# Side-chain swaps in a minibinder for a Streptomyces ANTAR domain-containing protein

The target was an ANTAR domain-containing protein from Streptomyces.

Target sequence: MEVGQLKHALASHEVVDQAIGVIVATGHMSPGESFDVLREVSMHTNIKLRHVAELVIEWGRTGNLCADVRHELDRRLAQRRAQGAASQPA

Starting binder sequence: SEENLSEEERKKLIKKLRKEIKKLLKELEKMEVLEKYKSMKESLVKDLKELLKAVDEEPVKVAQLYNNVVDFVEYLVEKNEEDQ

Computed backbone of the complex, before any changes:
């Protein structure tokens, strides 16, 4: 693997990890569940995983997210919150 | 985009996609992953199987989604290897 390809791969990997962290914090879910959120958003919007991750990181920083991605993200977070409420009736 | 494919182009795309999806599915199914990545692997296996079911009806859509699934699989591979 050439140095340029290695640097690109590492940067892409780290961006996805950072976005997972944002979703873990805001959605109160496991890293695995957070990856599923990113995957579903990517699949439903047909936006590449890296780019969805970049958008989620900016959302964590600024609160801004484009409507298509925000809609899918909010839907997944709401589904998770409803499931959590049903499981923990305190 | 699907509307602009000739019948020959459509058949060629379907054949290529089926071959690539089956190959990746086989490789992914036999890949050993750490326990914490098993749910992620199962989700991606399911995605590939769903794409294979849809390839005849919606090959252009499957082609686009397949590219995304490849990115997800690459992420899984990198994370699993990193944690070995």
């Amino acid at each position: 693997m050439e140095v340029g390809q290695l640097k690109h791969a590492l940067a892409s990997h780290e961006v996805v990890d950072q976005a997972i962290g944002v979703i873990v914090a805001t959605g109160h879910m496991s890293p695995g569940e957070s990856f599923d959120v990113l995957r579903e958003v990517s699949m439903h919007t047909n936006i590449k995983l890296r780019h969805v991750a970049e958008l989620v990181i900016e959302w964590g920083r600024t609160g801004n997210l484009c409507a298509d991605v925000r809609h899918e993200l909010d839907r997944r977070l709401a589904q998770r919150r409803a499931q959590g409420a049903a499981s923990q009736p305190a | 985009s699907e509307e602009n494919l000739s019948e020959e182009e459509r058949k060629k795309l379907i054949k290529k996609l089926r071959k690539e999806i089956k190959k990746l599915l086989k490789e992914l199914e036999k890949m050993e992953v750490l326990e914490k990545y098993k749910s992620m692997k199962e989700s991606l296996v399911k995605d590939l199987k769903e794409l294979l079911k849809a390839v005849d009806e919606e090959p252009v859509k499957v082609a686009q989604l397949y590219n995304n699934v490849v990115d997800f699989v690459e992420y899984l591979v990198e994370k699993n290897e990193e944690d070995q």

All structures and binding effects described here were computed, not measured.

## 1. Binder position 38

The variant with glutamate in place of Lys38 showed essentially no change in predicted affinity, so the starting design remained the current lead. Neither side chain at this helix 2 position held a steady contact with the target, which probably explains why reversing the charge mattered little.

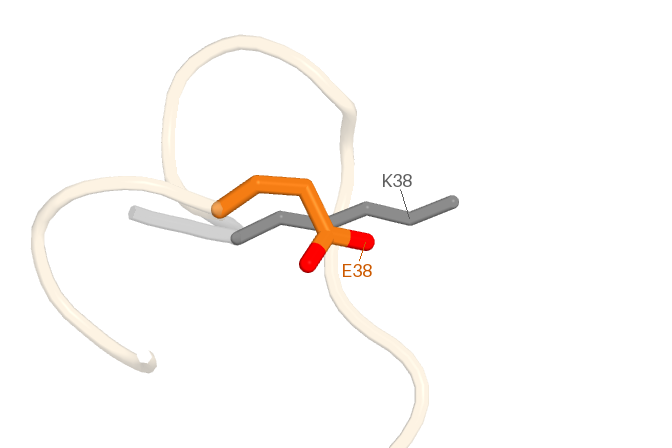
Glutamate in place of Lys38, with no target residue near enough to draw; close-ups show old side chains gray, new ones orange and target residues blue. In every panel, a dashed line is a polar contact in that particular model; the discussion ignores those that don't recur across predictions.

## 2. Binder positions 72 and 75

With asparagine in place of Phe72 and arginine in place of Tyr75, binding was predicted to weaken greatly. In the current lead, these helix 3 rings covered a largely hydrophobic surface. Phe72 lay against the target's Phe35, Arg39, Ser42, Met43 and Leu49, while Tyr75 met its His13, Val16, Ile20 and Phe35 and hydrogen-bonded to its Asp17. The variant could not be placed reliably on the target. Polar replacements probably suited this surface poorly, though their separate effects were unresolved.

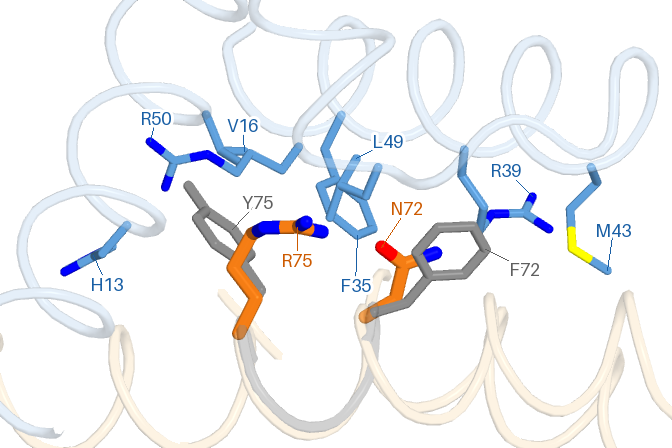
Asparagine at 72 and arginine at 75, overlaid on the earlier design's pose beside target His13, Phe35, Arg39 and Met43.

## 3. Binder position 65

For isoleucine in place of Leu65, the predicted binding verdict was neutral. Leucine in helix 3 had rested on the target's Met43, which isoleucine only grazed. The binder's Val69 and Phe72 also lost that methionine, and its Gln64 lost a hydrogen bond to target Asn46. New contacts from helix 2, including binder Ser43 with target Asp36 and binder Leu44 with target Phe35, may have compensated.

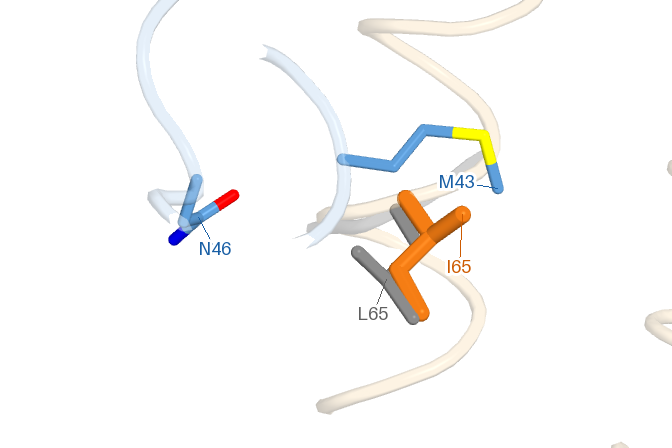
Isoleucine in place of Leu65, near target Met43 and Asn46.

## 4. Binder position 68

The variant with aspartate in place of Asn68 was predicted to bind far less tightly than the current lead. This helix 3 residue traded a hydrogen bond to Asn46, in a target loop, for a salt bridge to nearby Lys48, and binder Val69 lost contact with target Met43. Aspartate resembles asparagine in shape but cannot donate a side-chain hydrogen bond and is costlier to bury. The salt bridge apparently could not make up for this.

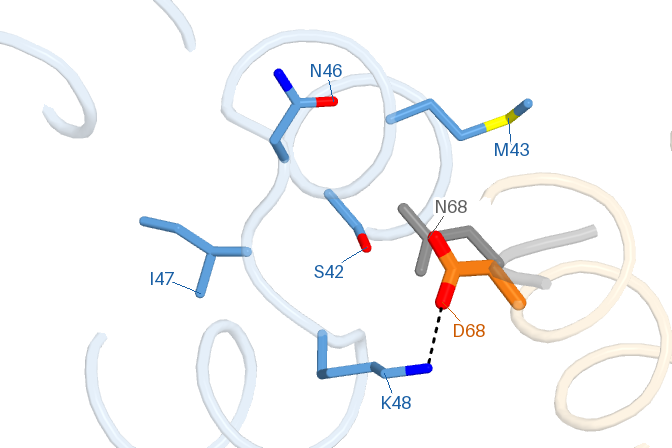
Aspartate in place of Asn68, beside target Asn46, Ile47 and Lys48.

## 5. Binder position 82

With leucine in place of Glu82, the current lead was about matched in predicted binding. Near the end of helix 3, glutamate had only brushed the target's His13, and leucine found no lasting partner. Binder Glu78 picked up that histidine as Lys79 released it, suggesting a forgiving edge of the interface.

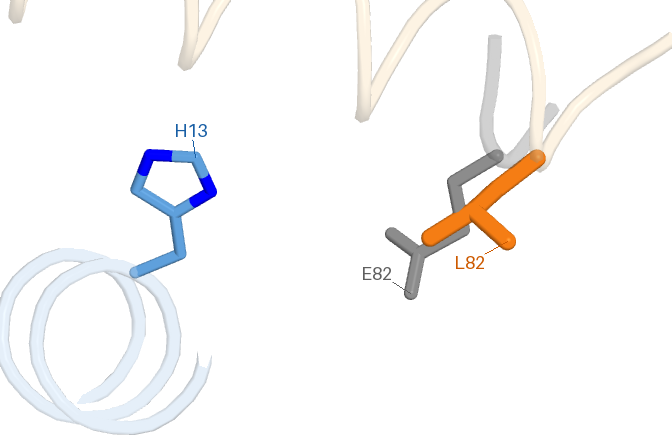
Leucine in place of Glu82, near target His13.

## 6. Binder positions 65 and 75

Glutamate in place of Leu65, together with phenylalanine in place of Tyr75, brought a large loss in predicted affinity. No dependable binding pose emerged. One swap put a charge where leucine had met the target's hydrophobic Met43, and the other removed the hydroxyl available to bond with its Asp17. Either or both could have been responsible.

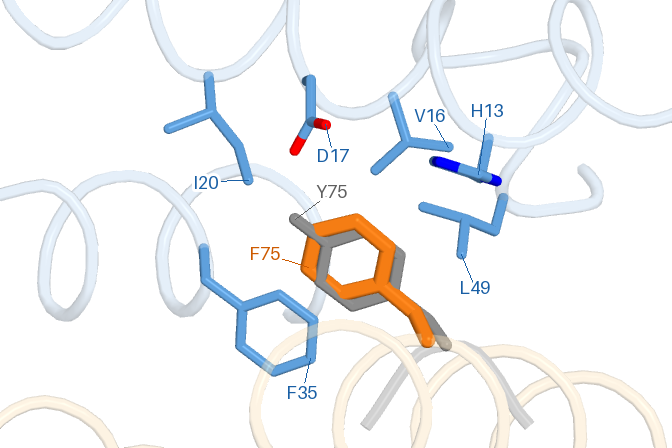
Phenylalanine in place of Tyr75, among target His13, Val16, Asp17, Ile20 and Phe35.

## 7. Binder position 65

With threonine in place of Leu65, predicted binding persisted almost unchanged. Like isoleucine, threonine hardly reached the target's Met43, and binder Phe72 lost that contact too. Meanwhile, binder Ser43, Leu44 and Asn68 gained contacts with target Asp36, Phe35 and the Ser42 backbone, respectively. Close packing at position 65 therefore seemed dispensable.

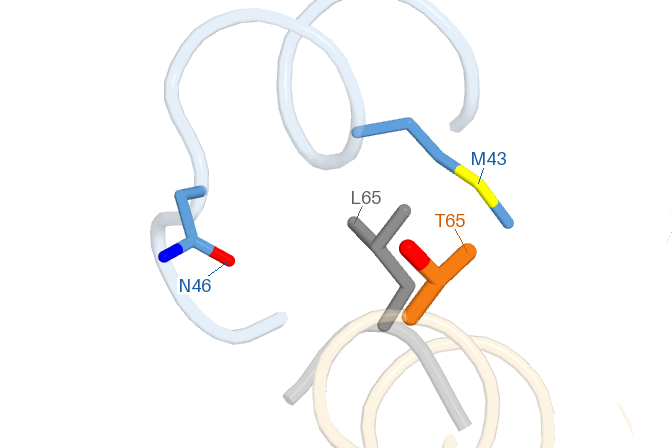
Threonine in place of Leu65, near target Met43 and Asn46.

## 8. Binder positions 47 and 75

For glutamine in place of Asp47 and leucine in place of Tyr75, the predicted verdict was strongly unfavorable. The variant's position on the target was uncertain. Glutamine lacked the charge behind the salt bridge from helix 2 to target Arg39, while leucine lacked tyrosine's broad ring and hydroxyl. The loss could not be assigned to either swap alone.

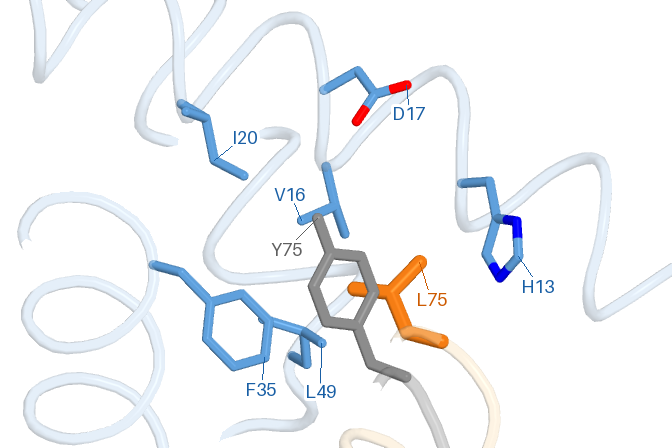
Leucine in place of Tyr75, among target His13, Val16, Asp17, Ile20 and Phe35.

## 9. Binder position 40

The variant with serine in place of Met40 was predicted to bind about as tightly as the current lead. Serine kept this helix 2 position against the target's Phe35 and added a hydrogen bond to its Asp36. Elsewhere, gains and losses may have canceled: binder Leu44 reached target Arg39, for example, while binder Asp71 lost its salt bridge to target Lys48.

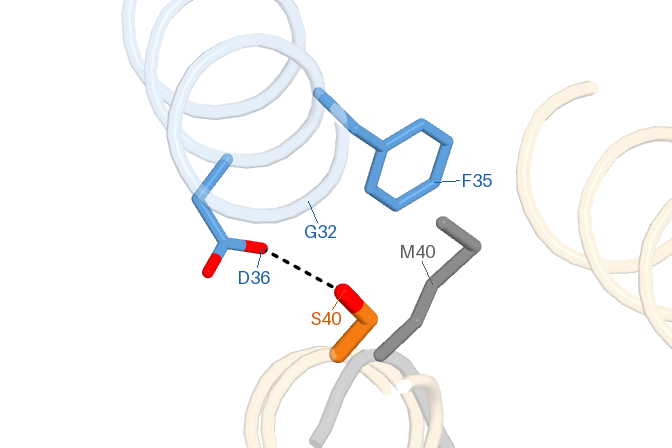
Serine in place of Met40, beside target Gly32, Phe35 and Asp36.

## 10. Binder position 72

With isoleucine in place of Phe72, the current lead remained the better predicted binder. Isoleucine kept contact with the target's Phe35, Arg39 and Leu49 but lost its Ser42 and Met43. A shorter side chain, branched close to the backbone, probably could not span the site despite being hydrophobic.

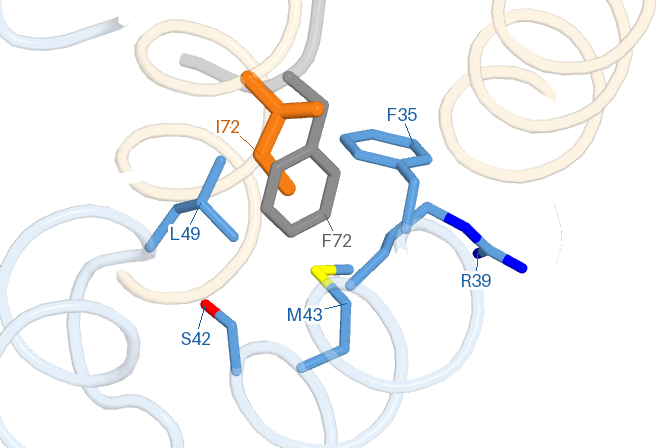
Isoleucine in place of Phe72, facing target Phe35, Arg39, Ser42, Met43 and Leu49.

## 11. Binder position 72

Methionine in place of Phe72 gave a gain in predicted affinity, and this variant became the current lead. Methionine gave up the target's Phe35 and Ser42 but kept its Arg39, Met43 and Leu49. Binder Asn68 gained hydrogen bonds to target Ser42 and the Ile47 backbone, and binder Ser43 settled against target Arg39. The slim, flexible chain may have preserved the reach that isoleucine lacked while letting its neighbors fit more closely.

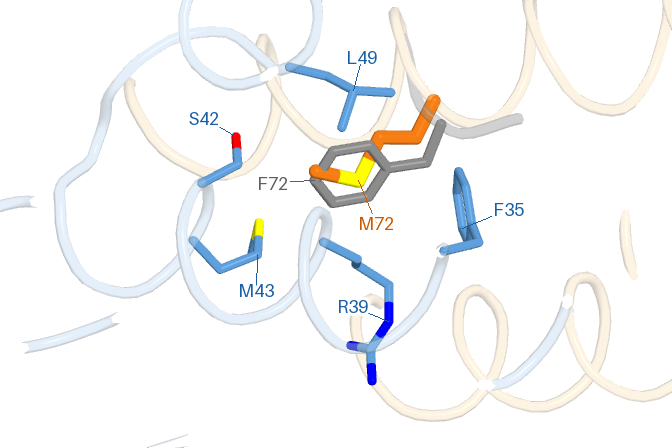
Methionine in place of Phe72, facing target Phe35, Arg39, Ser42, Met43 and Leu49.

## 12. Binder positions 72 and 74

With leucine in place of both Met72 and Glu74, binding was expected to weaken sharply. Leu72 gained the target's Phe35 but lost its Met43, leaving the same partners isoleucine had. Leu74 lost glutamate's faint contact with target His13, while binder Tyr75 gained contact with target Ile20. Poor fit of a branched residue at 72 was plausible, but the swap at 74 could also have contributed.

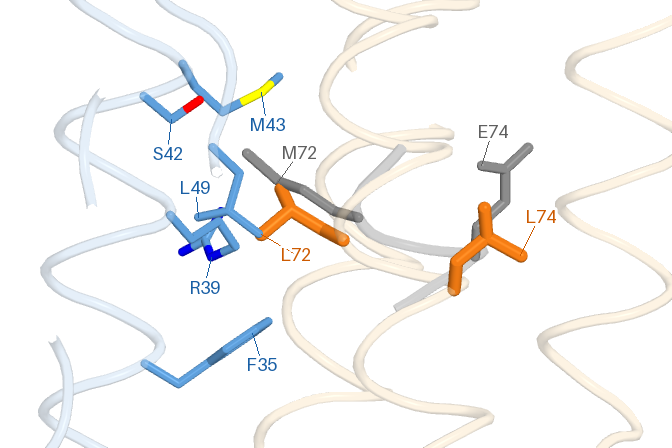
Leucine in place of Met72 and Glu74, with target Phe35, Arg39, Met43 and Leu49.

## 13. Binder position 69

For methionine in place of Val69, the predicted verdict was unfavorable. Both side chains reached from helix 3 to the target's Met43. Binder Lys79 gained packing against target Asp17, while binder Ser43 lost it against target Arg39. The longer residue may have crowded the interface, but the contacts offered no clear explanation.

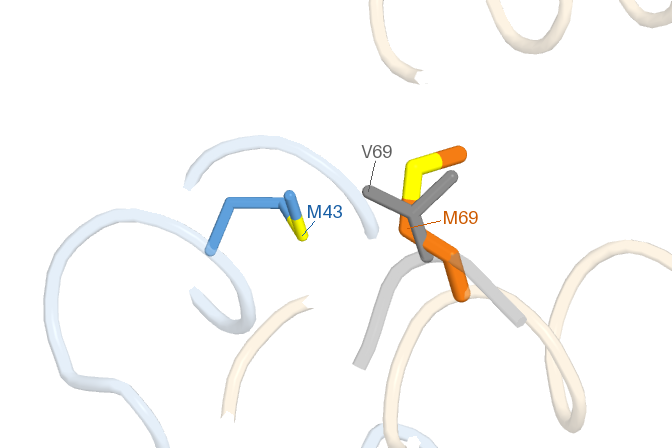
Methionine in place of Val69, beside target Met43.

## 14. Binder positions 40 and 43

The variant with glutamine in place of Met40 and asparagine in place of Ser43 was predicted to bind more tightly and became the current lead, carrying Met72 forward. Where Met40 had simply rested on the target's Phe35, Gln40 also lay against its Gly32 and Asp36, hydrogen-bonding to Asp36 and the Gly32 backbone. Asn43 kept serine's bond to target Asp36 and packing against Arg39. Binder Leu44 and Tyr75 gained contact with target Arg39 and Ile20, respectively. Amides on helix 2 seemed well suited to this partly polar patch, although neither swap was tested alone.

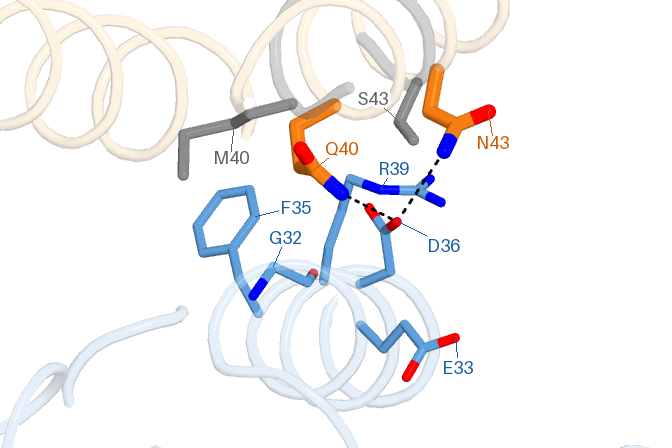
Glutamine at 40 and asparagine at 43, facing target Gly32, Phe35, Asp36 and Arg39.

## 15. Binder positions 67 and 78

With serine in place of Asn67 and aspartate in place of Glu78, both in helix 3, the current lead was roughly equaled in predicted binding and was retained. Ser67 hydrogen-bonded to the target's Lys48, where asparagine had no steady partner, and binder Asp71 formed a salt bridge to that lysine. Asp78 kept glutamate's packing against target His13 and added a hydrogen bond. These polar contacts may have offered little advantage over bonding with water.

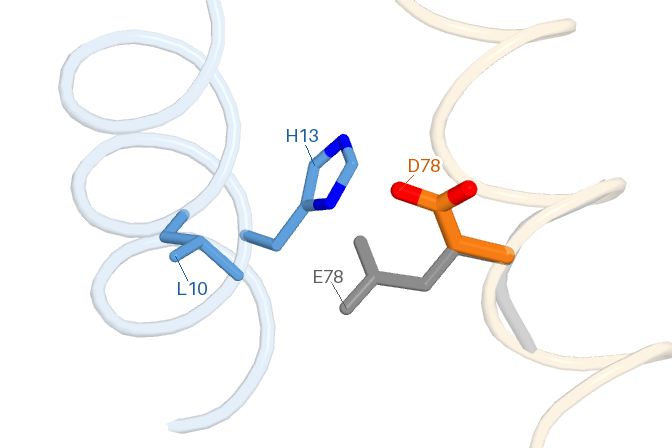
Aspartate in place of Glu78, near target Leu10 and His13.

## 16. Binder position 14

Threonine in place of Ile14 left predicted affinity about the same. Neither residue in helix 1 made sustained contact with the target, so the smaller, more polar side chain probably had little opportunity to influence binding.

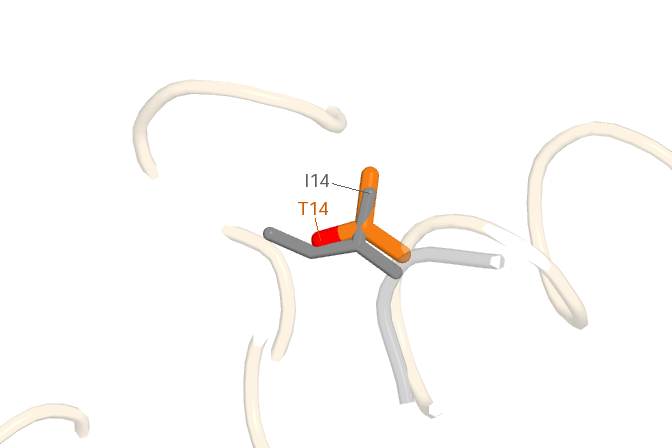
Threonine in place of Ile14, with no target residue near enough to draw.

## 17. Binder positions 56 and 67

With lysine in place of Asp56 and serine in place of Asn67, binding was expected to hold roughly steady. Position 56, in helix 2, had no regular target partner with either charge. Binder Ser67 and Asp71 again engaged the target's Lys48, reinforcing the impression that extra bonds to this lysine added little.

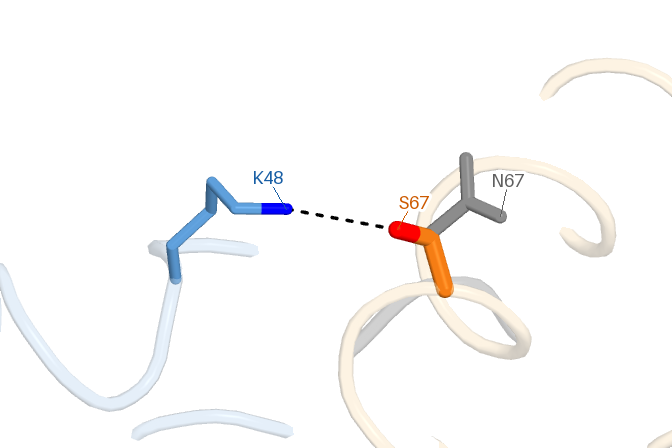
Serine in place of Asn67, beside target Lys48.

## 18. Binder position 75

For glutamate in place of Tyr75, the predicted verdict was heavily unfavorable. Glutamate kept only the target's Val16, losing its His13, Ile20 and Phe35 and the hydrogen bond to Asp17. Binder Gln40 also lost its hold on target Asp36. New links from binder Asp71 to target Lys48 and binder Glu82 to target His13 did not compensate. A carboxylate probably suited neither the hydrophobic surface nor the neighboring aspartate, and this lone swap gave the clearest evidence for tyrosine's importance.

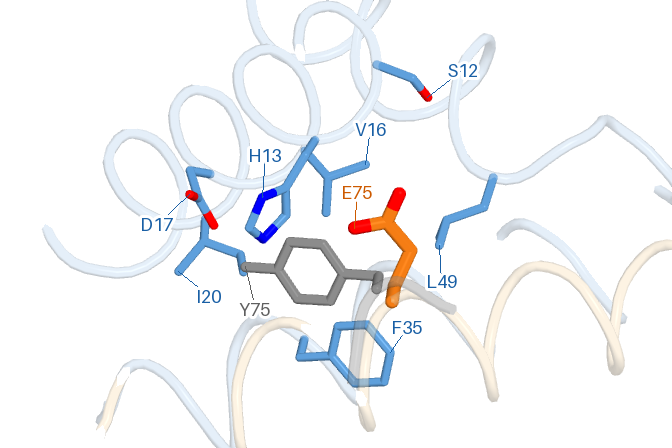
Glutamate in place of Tyr75, among target His13, Val16, Asp17, Ile20 and Phe35.

## The final design

The best design overall was variant 14, carrying glutamine in place of Met40, asparagine in place of Ser43 and methionine in place of Phe72. It was predicted to bind far better than the starting design, with a confidently modelled interface.

Final binder sequence: SEENLSEEERKKLIKKLRKEIKKLLKELEKMEVLEKYKSQKENLVKDLKELLKAVDEEPVKVAQLYNNVVDMVEYLVEKNEEDQ

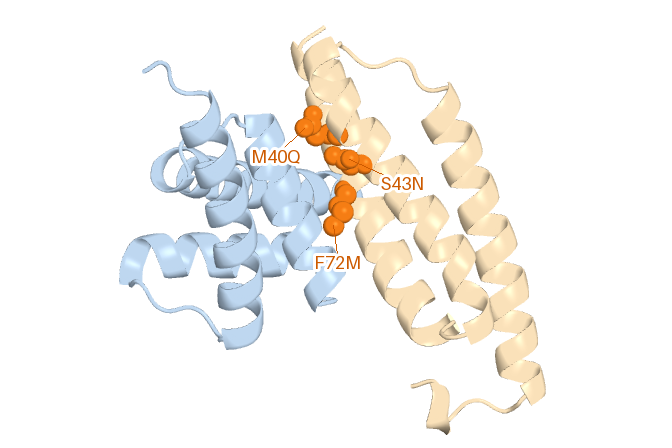
The final complex, with the target pale blue, the binder pale orange and side chains that differ from the start as orange spheres.

## What the predictions favored

On binder helix 3, the predictions favored tyrosine at 75, covering the target's His13, Val16, Ile20 and Phe35 and bonding to its Asp17. At 72 they favored flexible, unbranched methionine against target Arg39, Met43 and Leu49, ahead of phenylalanine and then isoleucine. Position 68 was best served by asparagine's neutral amide, which in the final design bonded to target Ser42 and the backbones of Ile47 and Leu49. Compact valine at 69 was preferred to methionine beside target Met43.

On helix 2, the favored pair was Gln40 and Asn43, both hydrogen-bonding to target Asp36. The final design also kept salt bridges from binder Asp47 to target Arg39 and binder Lys79 to target Asp17, and a hydrogen bond from binder Gln64 to target Asn46, though none of these residues was swapped alone.

Position 65 tolerated isoleucine or threonine, and the swaps at 14, 38, 56, 67, 78 and 82 made little predicted difference. The predictions argued against negative charge at 68 or 75, branched aliphatic residues at 72 and extra length at 69. Every variant lacking Tyr75 fared far worse, and new salt bridges to target Lys48 never came with better predicted binding.